# A nanobody against a STAS domain protein from Umezawaea

The starting design is a nanobody that rests against a STAS domain-containing protein from Umezawaea, using its CDR2 and CDR3 loops and one face of its framework.

Target sequence: MLITSGADLLLSVDHTPTATIVTVSGELDATAAQDLEDHLDHVDTDRGVMVLDLTGVTFCDSVGLASLLDVNRRGIDLRVVGSRQVARTVTLAGMDSEVPLFGSVSDATGRRTRRLVPSP

Starting nanobody: QVQLVESGGGLVQAGGSLRLSCAASGFTDDNYGLGWYRQAPGKEREFVAAIRWSKGSTYYADSVKGRFTISRDNAKNTVYLQMNSLKPEDTAVYYCAVWYIVRDSPPEYNDYWGQGTQVTVSS

Predicted structure:
């Protein structure tokens, strides 16, 4: 039994003036991805932009990631930050044409494009 | 009410070391994580490292692996970030923040952040 078998998925939420940034660390297997999706459904995105920062993800399952990124994001400008491994997984899952991939959180938040509601 | 207080920042030459501390209070259980972000001028905060409080599992951004070590002291309710082999690009304000364990937490979130501590690495 490997001592790392108890690794978990952690998240942190940062509401900035331009986006809601959700940072995720740990192992993103299919079960963890489903649990994460439930949490993301409760994150306030009053600006309509969510940056999902996966740079702390040490492993990701392509099926779970595809489900997470696809299903509940039509009304949300979802942007993803990740390592080359995460980017490859997004491409293999067929989501690269629907989800913008960025190299850093600063790049993901650096442009104010097509936001329909500027602020209340 | 949760409070996080960072300390330990300062000015250091490249190749040097610093240890940051994050003192936490106000938690009603130990089912959470603490982690570090950093924010360089003109950039958004970015992930550095996180630790799950109860299990001690640790996670690191690629840019700091092998150089930074996150640890905890349960008796003092404090998390440390040992930063070795510092580089000028590590210059930033470092923030401590609450991290939620996805599998074990209800989907409720509050932005608990410290005030930040400046780290400046000169070349």
């Amino acid at each position: 039994m490997l001592i790392t078998s108890g690794a978990d998925l952690l998240l942190s939420v940062d509401h900035t003036p331009t986006a809601t940034i959700v940072t995720v660390s740990g192992e993103l297997d299919a079960t963890a991805a489903q649990d994460l999706e439930d949490h993301l459904d409760h994150v306030d995105t009053d600006r309509g932009v969510m940056v999902l920062d996966l740079t702390g993800v040490t492993f990701c399952d392509s099926v779970g990631l595809a489900s997470l990124l696809d299903v509940n994001r039509r009304g949300i400008d979802l942007r993803v930050v990740g390592s080359r491994q995460v980017a490859r997984t997004v491409t293999l899952a067929g989501m690269d044409s629907e989800v913008p991939l960025f190299g850093s959180v600063s790049d993901a938040t650096g442009r104010r494009t097509r936001r329909l509601v500027p602020s209340p | 009410q949760v409070q996080l207080v960072e300390s330990g920042g300062g000015l250091v030459q490249a190749g040097g070391s610093l240890r940051l501390s994050c003192a936490a209070s106000g938690f009603t259980d130990d089912n959470y994580g603490l982690g570090w972000y950093r924010q360089a001028p003109g950039k958004e905060r970015e992930f550095v490292a996180a630790i799950r409080w109860s299990k001690g599992s640790t996670y690191y951004a690629d840019s700091v692996k092998g150089r930074f070590t996150i640890s905890r002291d349960n008796a003092k309710n404090t998390v440390y970030l040992q930063m070795n082999s510092l580089k000028p690009e590590d210059t930033a304000v470092y923030y401590c923040a609450v991290w939620y364990i996805v599998r074990d937490s209800p989907p409720e979130y509050n932005d608990y952040w410290g005030q930040g501590t400046q780290v400046t690495v000169s070349s």

All structures and outcomes described here are computed predictions, plausible but untested by experiment. Numbering is sequential along each chain and follows no antibody scheme.

CDR3 runs alongside a target strand and the loop preceding it, with binder Y100 and V102 making backbone hydrogen bonds to target L11 and L9. It also reaches the helix bearing target D35 and H39. In CDR2, R52 forms a salt bridge with target D8, and Y59 lies against target L10, S25 and G26. Framework residues Y37 and F47 cover target T23.

Each mutant is built on the running best, initially this design, and compared with it. Substitutions are carried forward only where stated.

## CDR2 and CDR3 along the target strands

For Y59H/V98T, predicted binding is on a par with the running best. Binder H59 keeps a flat ring against target L10 and S25, exchanging the G26 contact for one with D8. Binder residue 98 bonds to target S12 through its backbone, which threonine can do as readily as valine.

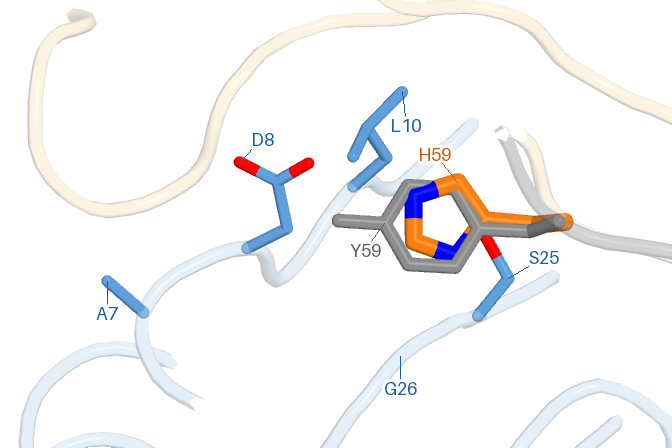
Y59H beside target D8, L10, S25 and G26, with the old side chain gray, the new one orange and target residues blue. Only one of the repeated predictions is pictured each time, with dashes for its possible hydrogen bonds; the text follows the consensus of the predictions, so the two can differ.

The model suggests that I51V/Y59F/Y100E hinders recognition of the target. The mutant cannot be placed reliably, so its contacts are unknown. Beforehand, binder I51 only grazes target L10, while both tyrosines lie against the target. A charged glutamate beside the nonpolar target L11 could be costly, but the three effects cannot be separated.

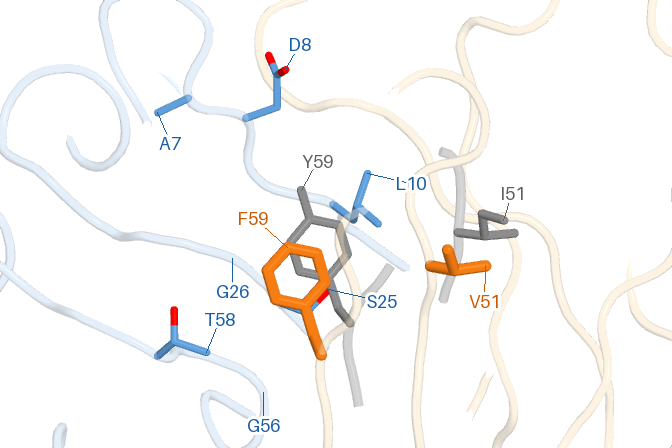
Y59F and I51V, with target residues including L10, S25 and G26.

S105L/P107S/D111R is predicted to leave the binder about as sticky as before. Binder L105 rests against target H39 in place of a backbone hydrogen bond, and S107 gives up the proline's contacts with H39 and H42. Binder residue 111 moves its hydrogen bond from target H15 to S12. These exchanges may roughly cancel.

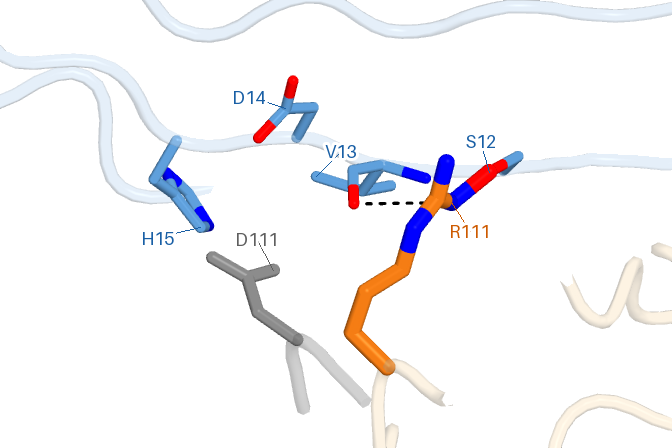
D111R beside target S12, V13, D14 and H15.

Computed binding for R52H/D104G shows a gain, and this mutant becomes the running best. Binder H52 replaces the salt bridge to target D8 with a hydrogen bond and also touches L10. Where binder D104 has no steady contact, G104 bonds through its backbone to target H39.

Glycine's flexibility may let CDR3 resettle: P106 now meets target H39 and H42, and R103 pairs with target D8, although some earlier helix contacts disappear. Either substitution could account for the gain.

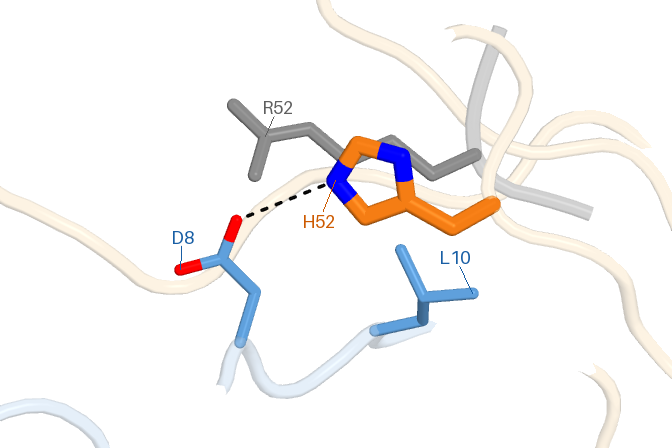
R52H beside target D8 and L10.

According to the model, W99H/I101V/D111H enhances recognition, and all three substitutions are carried forward. The smaller binder H99 retains target L10, L11 and S12 but releases T23 and V24, while V101 touches target D8 as isoleucine does.

Binder D111 sits near the like charge of target D14. Histidine removes that pairing, lies against target V13, D14 and H15, and hydrogen-bonds to H15 and the V13 backbone. Relief of repulsion is a plausible explanation, though no mutant isolates it.

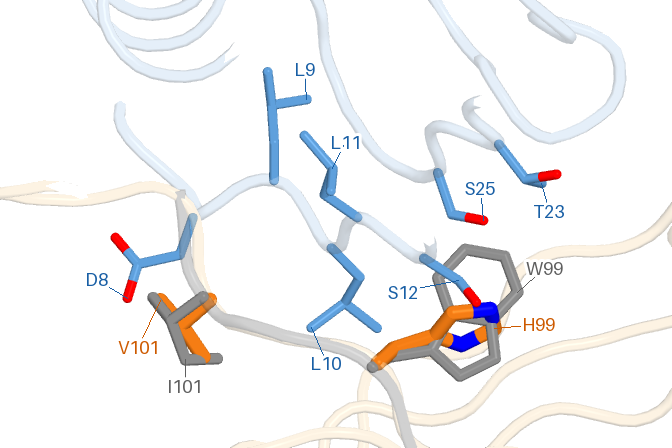
W99H and I101V, with target residues including D8, L10, L11, S12 and T23.

V98Y makes the binder stickier in the prediction and joins the running best. Binder V98 has a backbone hydrogen bond to target S12, whereas Y98 only brushes L11 and S12. The gain belongs to this substitution alone, but the contacts do not explain it.

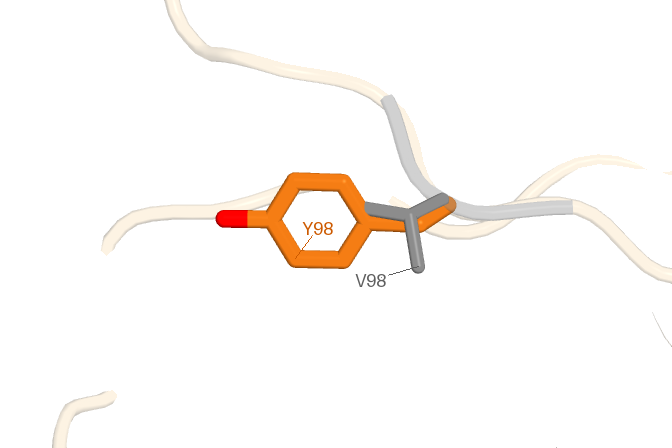
V98Y, with no target residue near enough to be drawn.

With Y98R/Y100W, the predicted result is parity with the running best. Binder R98 regains the backbone bond to target S12, and W100 preserves the one to target L11. Neither bond requires a particular side chain, and tryptophan keeps position 100 aromatic, which may be why it is tolerated.

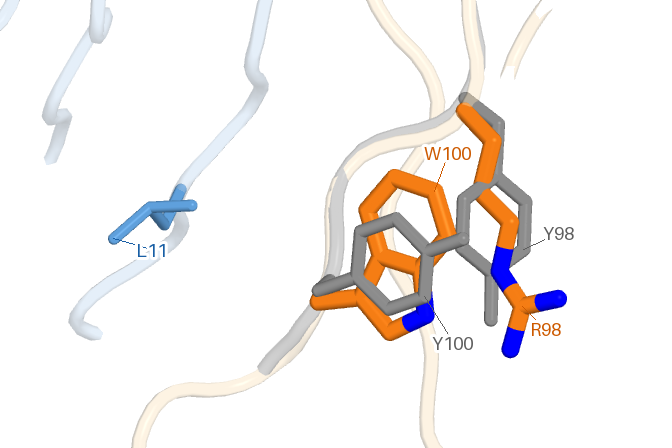
Y100W and Y98R, shown with target L11.

## The patch around target L10 and the neighboring helix

The model suggests that Y59V greatly hinders recognition. The binder's tyrosine spans target L10, S25 and G26, whereas valine touches S25 and T58. Binder H52 also loses its contact with target L10. A short, branched side chain apparently cannot cover this patch as a flat ring does, consistent with the earlier tolerance of histidine.

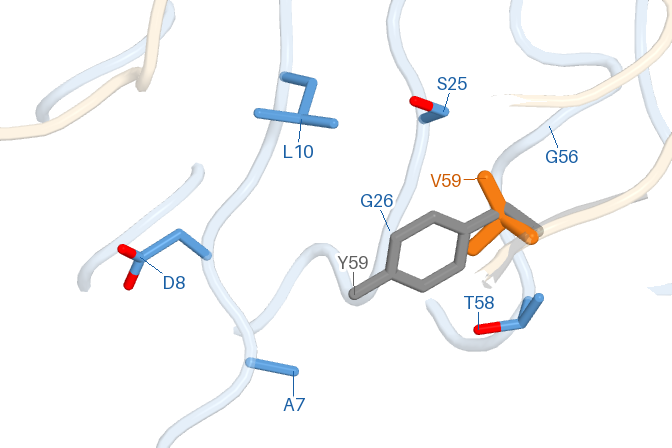
Y59V among target residues including L10, S25, G26 and T58.

Y59N/V102S/R103T is predicted to render the binder far less sticky. The pose shifts, and binder N59 leaves target L10 and S25, hydrogen-bonding instead to G56 and T58. Binder S102 keeps its backbone bond to target L9 but loses the helix residues D35, L36 and H39, while T103 cannot make the salt bridge to target D8. Reduced nonpolar contact at 59 and 102 probably contributes, in unknown shares.

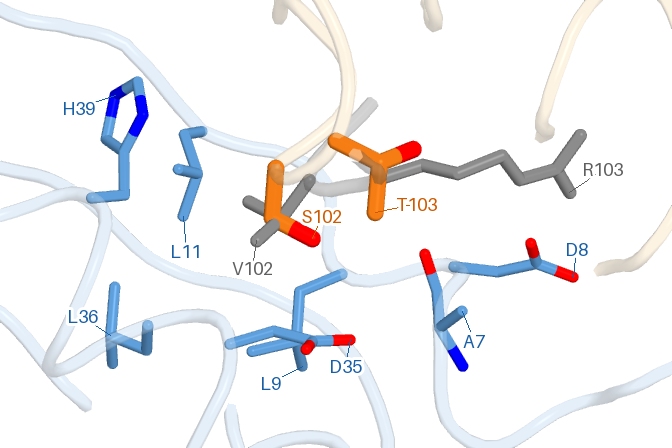
V102S and R103T near target D8, L9, L11, D35, L36 and H39.

Modelled binding for V102I is level with the running best. Like valine, binder I102 bonds to the backbone of target L9 and nestles among L9, L11, D35, L36 and H39. The site seems to have room for an extra carbon without rewarding it.

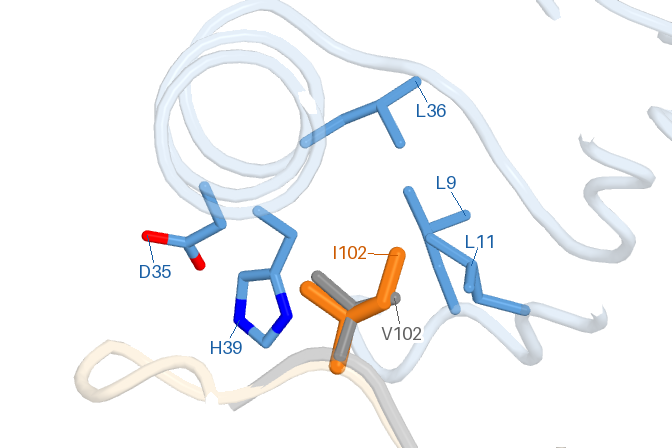
V102I among target L9, L11, D35, L36 and H39.

The model indicates that R103S has little effect on recognition. The binder's salt bridge to target D8 disappears, and serine merely skims target H39. The ion pair therefore seems dispensable, perhaps because water competes well for both charges.

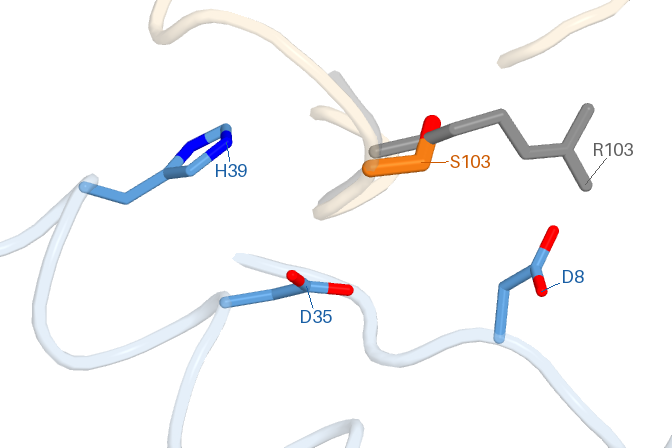
R103S with target D8, D35 and H39.

## CDR3 beside target L11

G33E/Y100R/R103Q leaves the binder much less sticky in the prediction. No dependable pose emerges, so only the old contacts offer clues. Binder G33, in CDR1, lies just within reach of target L10, and Y100 pairs with the backbone of target L11. New charges near these leucines may be poorly accommodated. Losing the binder's R103 salt bridge is a less likely cause, given R103S.

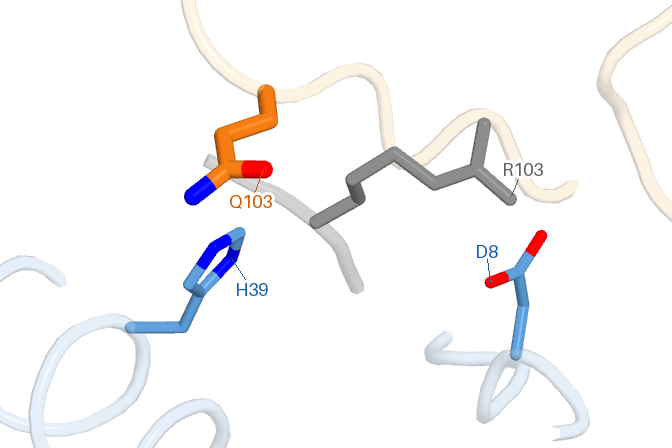
R103Q, with the mutant laid onto the earlier design's pose, beside target D8 and H39.

For Y100L/V101I/S105P, computed binding falls far below the running best. Binder L100 retains the backbone bond to target L11, I101 makes firmer contact with target L10, and P105 stays at the fringe of target H39. These contacts do not explain so large a loss. Removing the ring at 100 or restricting the backbone with proline might disturb CDR3, but neither change is tested alone.

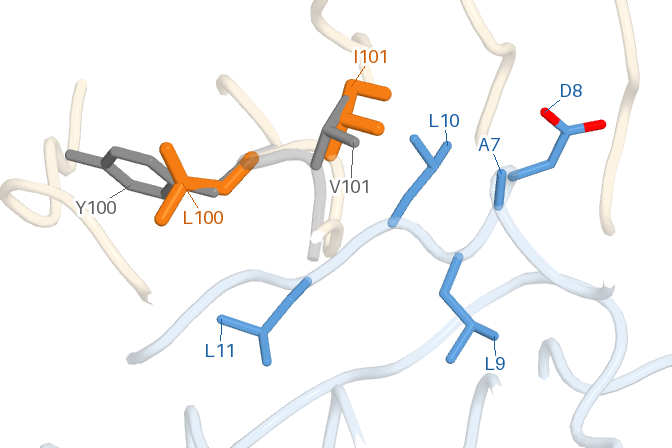
V101I and Y100L beside target A7 through L11.

## Nonpolar contacts from the helix to the strands

The model suggests that Y109F leaves recognition essentially unchanged. Binder F109 loses the hydrogen bond to target H39, yet still lies against L11, V13, H39 and V43, and adds H42. The hydroxyl appears unnecessary while the ring fills this largely nonpolar site.

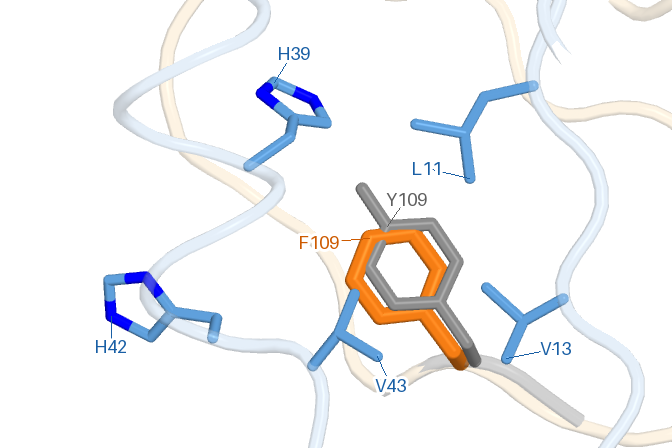
Y109F among target L11, V13, H39, H42 and V43.

V102L/R103I is expected to make the binder neither more nor less sticky. Binder L102 keeps all of valine's contacts, while I103 trades the salt bridge with target D8 for contact with A7. Binder G104 and P106 lose their hold on the helix, possibly offset by new contacts such as those of Y100 with target L11 and V13.

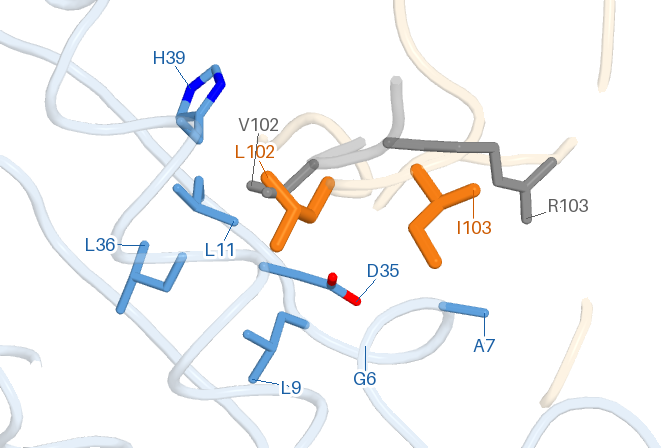
V102L and R103I near target A7, L9, L11, D35, L36 and H39.

Predicted binding for Y59L/V102I shows a large loss against the running best. The model finds no trustworthy placement from which to read new contacts. Since V102I alone is neutral, Y59L is the likely cause. As with valine at binder position 59, a nonpolar side chain without a ring seems insufficient over target L10, S25 and G26.

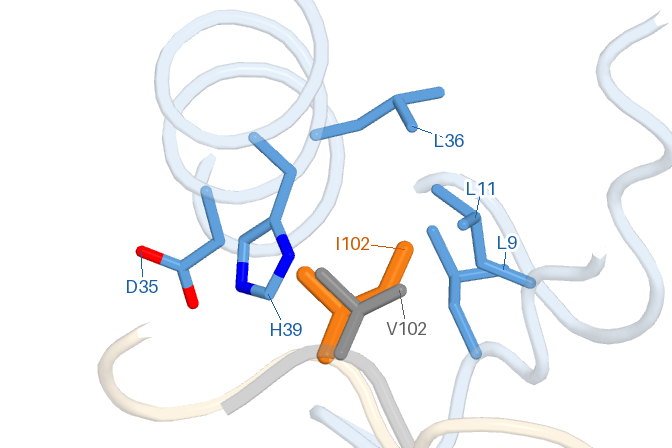
V102I, shown with target L9, L11, D35, L36 and H39.

## The interface as a whole

The best design overall carries R52H/V98Y/W99H/I101V/D104G/D111H. It is predicted to bind far better than the starting nanobody, and its interface is modelled with confidence.

Final nanobody: QVQLVESGGGLVQAGGSLRLSCAASGFTDDNYGLGWYRQAPGKEREFVAAIHWSKGSTYYADSVKGRFTISRDNAKNTVYLQMNSLKPEDTAVYYCAYHYVVRGSPPEYNHYWGQGTQVTVSS

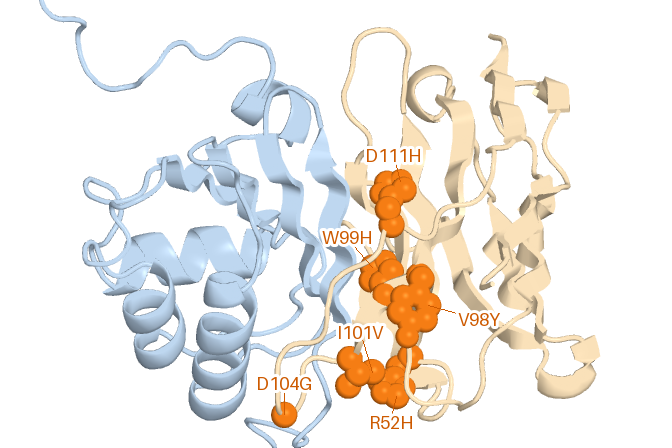
The whole final complex, with the target pale blue, the binder pale orange and the side chains that differ from the start as orange spheres.

The predictions favor a binder whose CDR3 backbone, at 100 and 102, pairs with target L11 and L9, while nonpolar side chains fill the space toward the helix. Valine, isoleucine or leucine suits binder position 102, and tyrosine or phenylalanine suits 109. The framework extends the interface, with Y37 and F47 on target T23, E44 and E46 around target V105 and S106, and D62 at target R84.

The clearest preference is for a flat ring at binder position 59, over target L10 and S25. Tyrosine serves, and histidine appears tolerated. The predictions also favor tyrosine at 98, though arginine is tolerated alongside W100. They favor H52 with G104, and H99 with V101 and H111, but only as groups. Binder position 103 can do without its charge.

The changes to avoid are valine and probably leucine or asparagine at binder position 59. On less certain evidence from combined substitutions, the predictions also argue against a nonaromatic residue at 100, a small polar residue at 102, and an acidic residue at 111, next to target D14.